Scientist: The target is a YdhG-like domain-containing protein from Cytophagia: MVEYADADDFLASQTPEIRQLLSYVRQLVMVAHPKMRERFMYNNTLFFMCLDYVCYFGKIQKTKGVEIAFVKGFLLKDEAGVLESKGRKIIRGMTFQNLKDFQAREEAFLEVLQEAILLNETQPQKTFAKIMFERRKK

The starting nanobody, numbered sequentially along its chain, is: QLQLVESGGGLVQAGGSMRLSCAASGTIEHKTLGWHRQAPGKQRELVAKILGDVQFYDDSVKGRFTISRDNTKNTVYLQMNSLKVEDTAVYYCAALGLMGRLQRYWGQGTQVTVSS

Modelled complex:
Amino acid sequence: MVEYADADDFLASQTPEIRQLLSYVRQLVMVAHPKMRERFMYNNTLFFMCLDYVCYFGKIQKTKGVEIAFVKGFLLKDEAGVLESKGRKIIRGMTFQNLKDFQAREEAFLEVLQEAILLNETQPQKTFAKIMFERRKK
Amino acid sequence: QLQLVESGGGLVQAGGSMRLSCAASGTIEHKTLGWHRQAPGKQRELVAKILGDVQFYDDSVKGRFTISRDNTKNTVYLQMNSLKVEDTAVYYCAALGLMGRLQRYWGQGTQVTVSS
Repeated sequence: MVEYADADDFLASQTPEIRQLLSYVRQLVMVAHPKMRERFMYNNTLFFMCLDYVCYFGKIQKTKGVEIAFVKGFLLKDEAGVLESKGRKIIRGMTFQNLKDFQAREEAFLEVLQEAILLNETQPQKTFAKIMFERRKK
Repeated sequence: QLQLVESGGGLVQAGGSMRLSCAASGTIEHKTLGWHRQAPGKQRELVAKILGDVQFYDDSVKGRFTISRDNTKNTVYLQMNSLKVEDTAVYYCAALGLMGRLQRYWGQGTQVTVSS
């Protein structure tokens, strides 16, 4: 597997349709809060952080789309019921085929994103690291 | 409460150019900004969005229209080149505030009429 040096190179390596989707969502997430930061990690994973981890670009499948996954998804109310567990206990996500699919559900995504940011602001003791540590005990 | 005021619309001949401006009463940072249009008898449709330095355009205007912003003036622009009669519409400035609760803001609209 090719490991890219940064997020720009990773996005440039994608097909035009996936690159358009990822570039749009990356910018949307980054402008959502002045303290939002991105962190490009091993295995070409782009994380977004606002006081703590918020979400990341998950599995990329040319025919099935891209998952955008929330690291504390199980704690989100998700009033619209749009998050998928896919058998995971903690992480939840939304999968988008392309940019037009994302734009059709953009407001639902933004509501979840705002809830995730608010969670970090109002419950700073529930860090992702601590949640993962406590999961190990079980 | 953010207010948006469009200006720059009017009558223009096909093939011509026009620049729309949208003045905001407060900061446009950390907001998605866009232009929509509504032609007679049609639904309002997205024309262009700008998210930081990333621009999105409807296929009907790609290569002809350019969205931009000036954060120091809290202003969003739409440069329209190579105008066609089918571009005739009321053009609306829109913003979506992303900090805290989502809030959407619309301007009053400005008429753009393209004559043959």

Colleague: All the structures and binding effects here are predicted, not measured.

Scientist: The first step is Q55T/M99F in the binder. Q55 in CDR2 has no steady contact, and M99 in CDR3 rests against target P34. What happens?

Colleague: It is predicted to bind worse than the starting design, which remains the parent. No reliable pose emerges, so contacts cannot explain why.

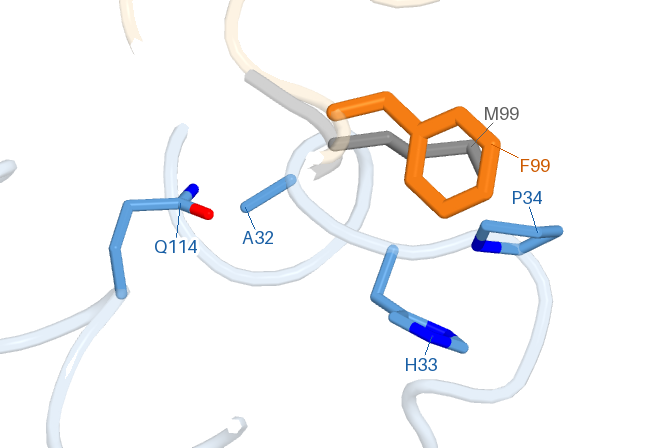
M99F near target A32, H33 and P34, with the old side chain gray, the new one orange and target residues blue. Here and below, any dashes link polar atoms that lie close in one sampled model; the discussion ignores those that don't recur across predictions.

Scientist: What about K49V/V54I in CDR2? K49 hydrogen-bonds to target Y24 and forms a salt bridge with E106, while V54 touches target Q27.

Colleague: It scores far below the parent, with no dependable pose. Valine cannot form that salt bridge, a plausible cost, though V54I changes alongside it.

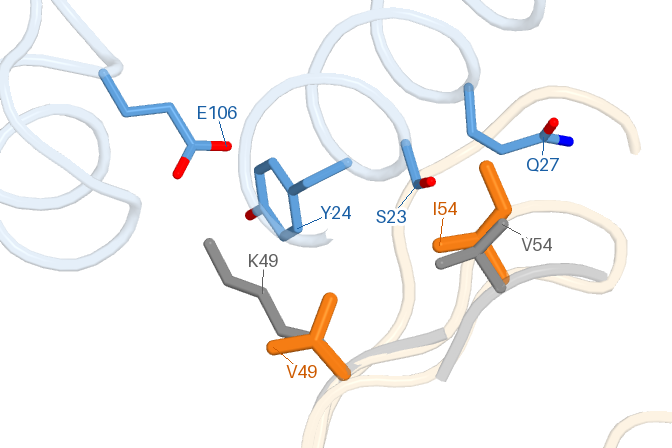
K49V/V54I laid onto the parent's pose, near target Y24, Q27 and E106.

Scientist: And D53G/L102H? D53 grazes target Q27, and L102 in CDR3 lies against target L110, E111 and Q114.

Colleague: Predicted binding is much worse, and the placement is uncertain. Polar histidine may be a poor substitute for leucine against that helix.

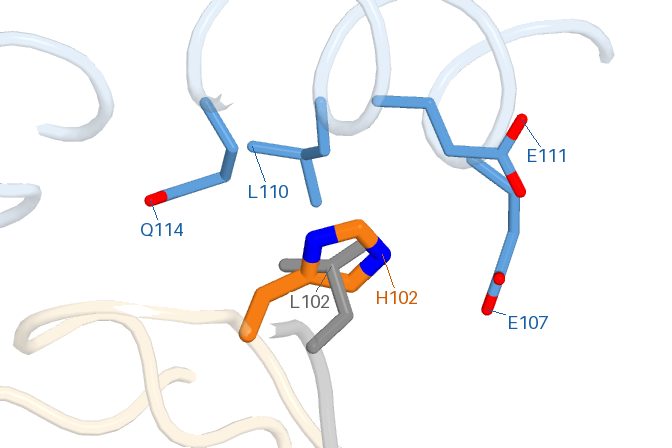
L102H beside target L110, E111 and Q114.

Scientist: Next is L96Y/L98Y in CDR3. L96 brushes target L110. L98 contacts target V31, A32 and L110, with a backbone hydrogen bond to Q114.

Colleague: This falls far below the parent, without a trustworthy pose. Two bulky tyrosines may crowd the space between the target's helices.

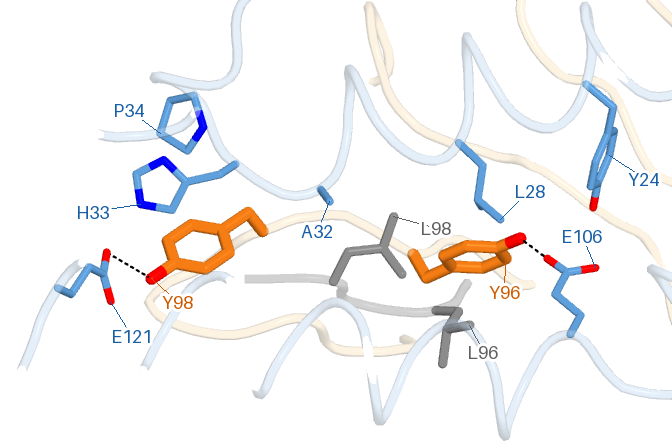
L96Y/L98Y near target Y24, L28, A32 and E106.

Scientist: How about H30N/M99F/R101G? H30 in CDR1 and M99 both touch target P34, while R101 has no steady partner.

Colleague: It scores about level, so the parent stays. F99 meets target H33 and P34, G101 grazes target Q114, and N30 has no steady contact. CDR2 gains some packing but loses hydrogen bonds to target Y24 and Q27, so the changes may cancel.

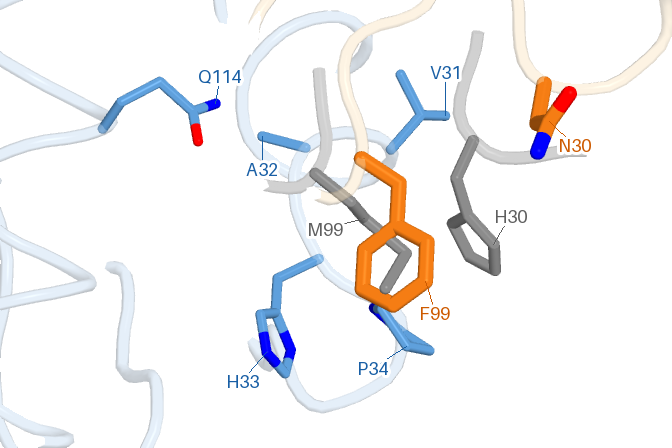
H30N and M99F near target V31, H33 and P34.

Scientist: Then H30L/L102H, replacing the histidine on target P34 and the leucine on target L110, E111 and Q114?

Colleague: It is predicted to bind far worse, with no settled pose. Both steps containing L102H fare badly, suggesting that leucine matters, although neither isolates it.

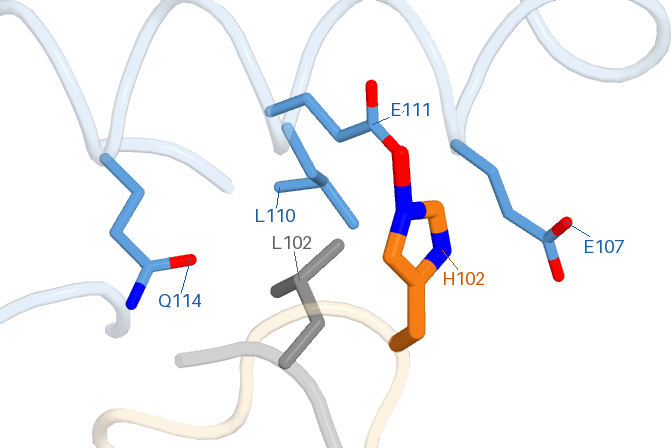
L102H among target E107, L110, E111 and Q114.

Scientist: What does H30F/F56N do? H30 touches target P34, and F56 in CDR2 leans on target Y24 and L99.

Colleague: It scores below the parent and cannot be placed confidently. Small, polar asparagine may cover that hydrophobic patch poorly, but H30F could contribute.

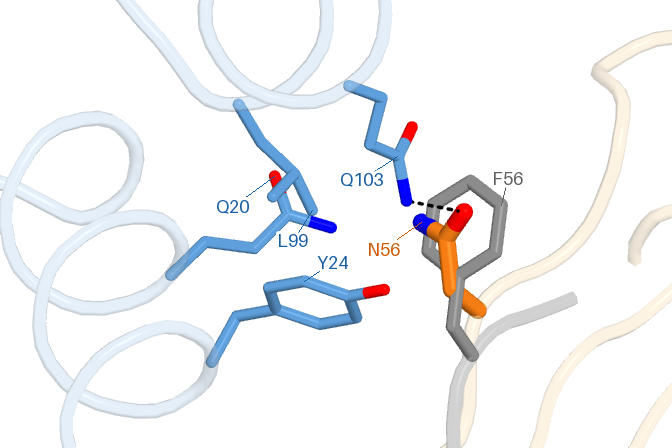
F56N near target Y24, L99 and Q103.

Scientist: And F56L/L98M? F56 sits on target Y24 and L99, and L98 on target V31, A32 and L110.

Colleague: Predicted binding is essentially unchanged, and the parent is kept. L56 retains only target Y24, while M98 keeps leucine's contacts and adds target L28. Binder L51 gains target V31 but loses a backbone hydrogen bond to Q27. These hydrophobic replacements seem tolerated together.

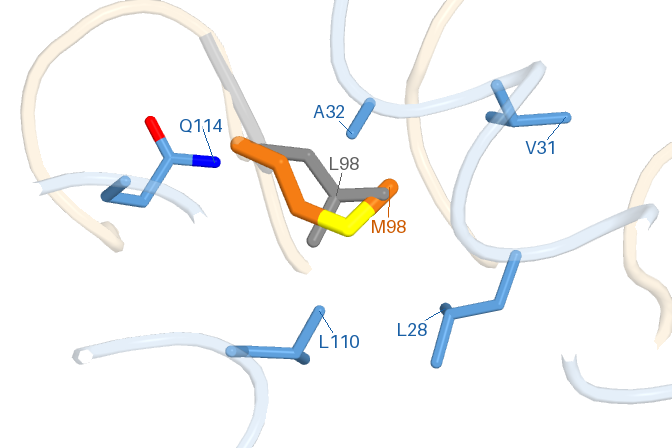
L98M among target L28, V31, A32 and L110.

Scientist: Now H30N/T32V/M99F. H30 and M99 contact target P34, and T32 in CDR1 just reaches target L28.

Colleague: This scores above the parent and takes its place. N30 grazes target V31, V32 brushes target Y24 and L28, and F99 meets target H33 and P34. Binder K49 gains target Q103, and binder V54 shifts from target Q27 to S23 and Y24. Valine may suit its hydrophobic surroundings better than threonine, but the earlier H30N/M99F variant also carried R101G, so T32V is not isolated.

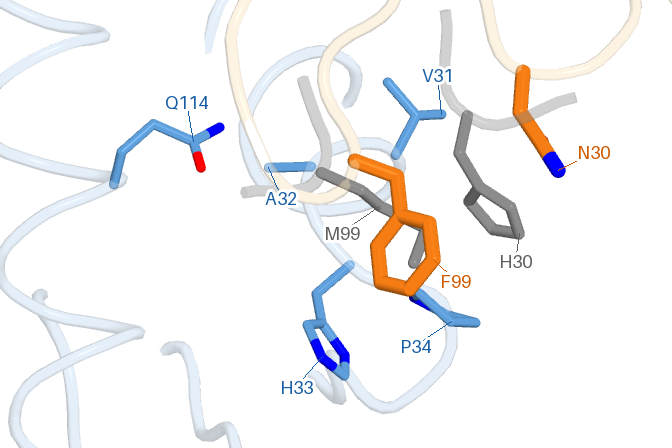
H30N and M99F beside target V31, A32, H33 and P34.

Scientist: From that parent, what about N30S/G52D/R101A? The old residues lightly touch target V31, Q27 and Q114, respectively.

Colleague: It is predicted to bind much worse. S30 still grazes target V31, D52 brushes target Q27 and V31, and A101 has no steady contact. These small changes explain little, though a charge beside V31, or losing glycine's flexibility, may be costly.

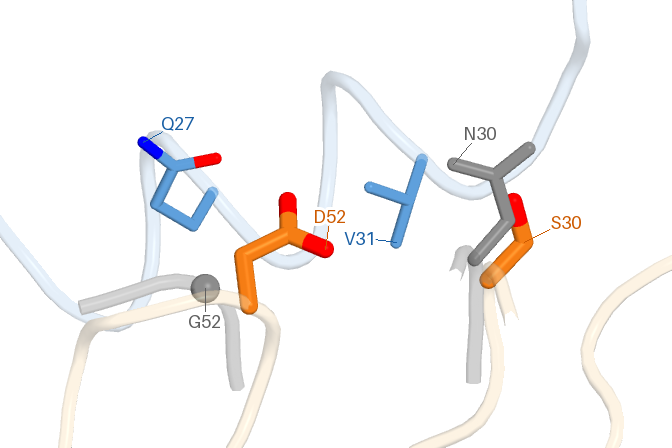
N30S and G52D near target Q27 and V31.

Scientist: And V32E/F56T/G100S? V32 brushes target Y24 and L28, F56 now rests on target L99 and Q103, and G100 grazes target Q114.

Colleague: That lands far below the parent, with no reliable pose. Putting a charge near L28 and removing the aromatic ring are both possible causes.

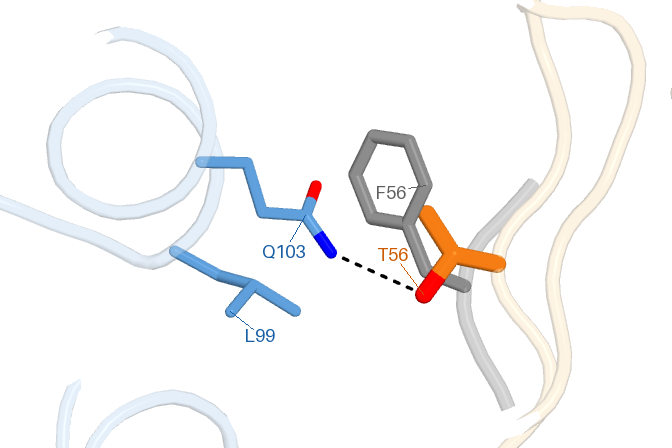
F56T beside target L99 and Q103.

Scientist: What happens with V54I/F99Q? V54 contacts target S23 and Y24, and F99 contacts target H33 and P34.

Colleague: The pair is predicted to bind better and becomes the parent. I54 keeps the same partners. Q99 touches target A32 and P34 and hydrogen-bonds to the backbone of V31. Its amide may satisfy an exposed backbone group near the helix end, though isoleucine's extra bulk could also help.

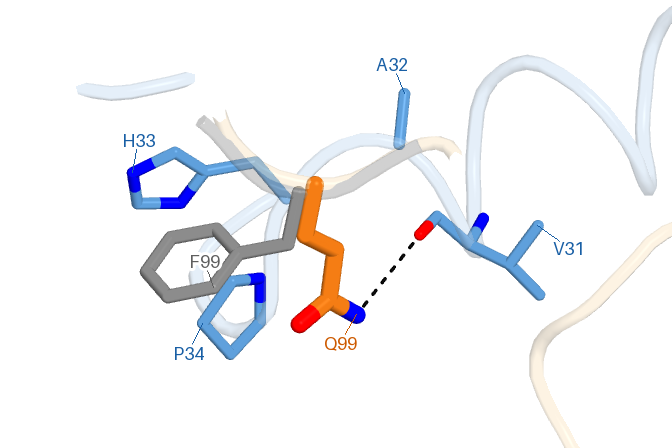
F99Q near target V31, A32, H33 and P34.

Scientist: Consider K49W/L51T/L98Q. K49 bonds with target Q103 and E106, L51 lies on target Y24, Q27 and L28, and L98 contacts target L28, L110 and Q114.

Colleague: It scores far below the parent, and its pose is uncertain. Removing the positive charge while making two hydrophobic contacts polar probably undermines the interface.

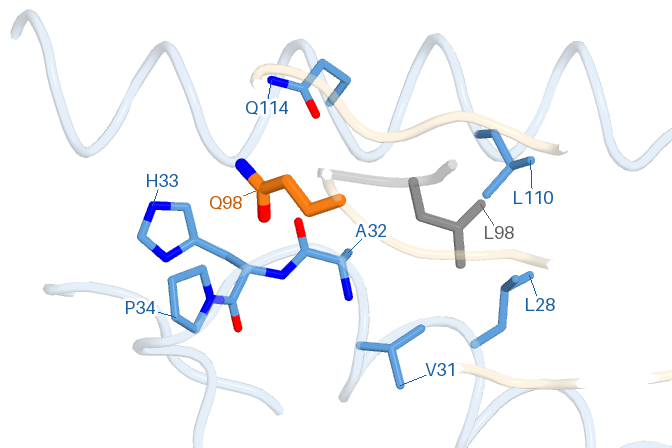
L98Q among target L28, V31, L110 and Q114.

Scientist: And L51M/G52L? L51 covers target Y24, Q27 and L28, while G52 only skims Q27.

Colleague: Predicted binding is far worse. M51 adds target V31 and L52 presses on target Q27 and V31, but binder K49 loses its hydrogen bond to target Q103. Despite the added contacts, a side chain at position 52 may strain CDR2.

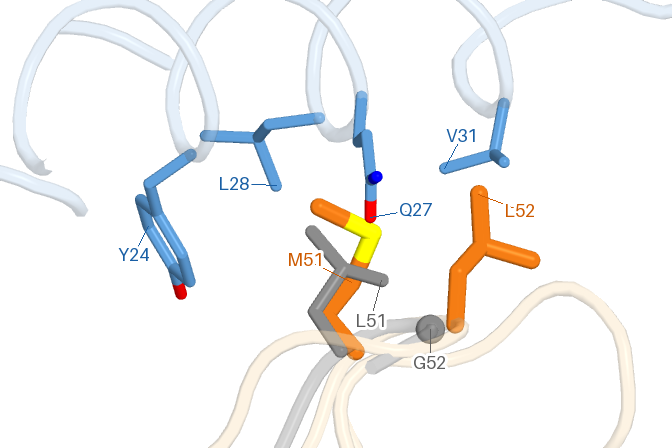
L51M/G52L against target Y24, Q27, L28 and V31.

Scientist: How about Q55T/R101G? Q55 lightly touches target Q20, and R101 lightly touches target Q114.

Colleague: It scores above the parent and is carried forward. T55 still grazes target Q20, G101 makes a backbone hydrogen bond to target Q114, and binder L98 gains target A32. Glycine may let CDR3 settle closer. Yet both replacements appeared earlier in combinations that brought no gain, so context seems to matter.

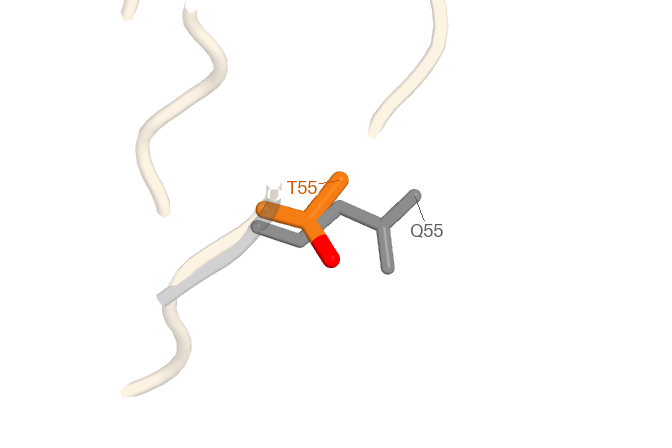
Q55T, with no target residue close enough to be drawn.

Scientist: And L51Y/G52K/F56P? L51 contacts target Y24, Q27 and L28, G52 skims Q27, and F56 rests on target L99, K100 and Q103.

Colleague: It is predicted to bind much worse, with no dependable pose. The larger side chains may crowd the target helix, and proline may distort the binder's backbone.

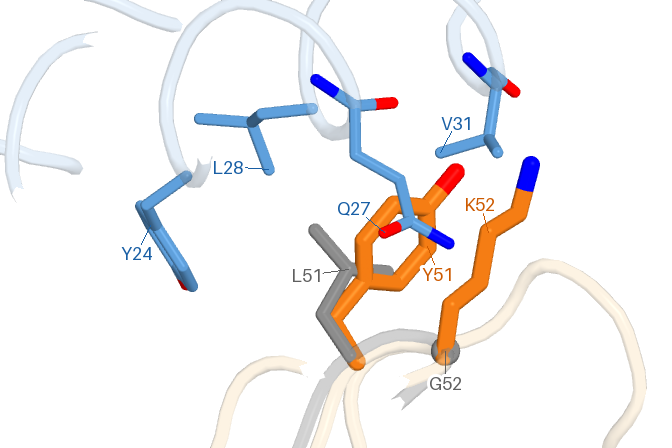
L51Y and G52K laid onto the parent's pose, near target Y24, Q27, L28 and V31.

Scientist: Which design comes out best overall?

Colleague: The one carrying H30N/T32V/V54I/Q55T/M99Q/R101G, which has a confidently modelled interface and is predicted to bind far better than the start: QLQLVESGGGLVQAGGSMRLSCAASGTIENKVLGWHRQAPGKQRELVAKILGDITFYDDSVKGRFTISRDNTKNTVYLQMNSLKVEDTAVYYCAALGLQGGLQRYWGQGTQVTVSS

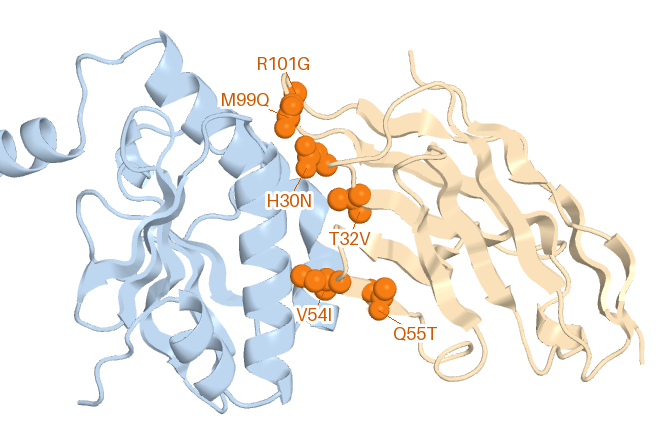
The final complex, with the target pale blue, the binder pale orange and side chains that differ from the start as orange spheres.

Scientist: So what does this target want from a binder?

Colleague: The predictions favor hydrophobic side chains fitted against its helices: binder L51 on target Y24, Q27 and L28; I54 on target S23 and Y24; F56 on target L99, K100 and Q103; L98 on target L28, A32 and L110; and L102 on target L110 and Q114.

Around these, they favor matched polar groups. Binder K49 pairs with target E106 and Q103, framework D59 with target K100, and binder Q99 with the backbone of target V31. Binder L98 and G101 make backbone hydrogen bonds to target Q114.

They disfavor replacing binder K49 or G52, putting polar side chains at 51, 56, 98 or 102, and placing tyrosine at 51 or 98. Because the replacements come in combinations, each of these preferences remains an inference.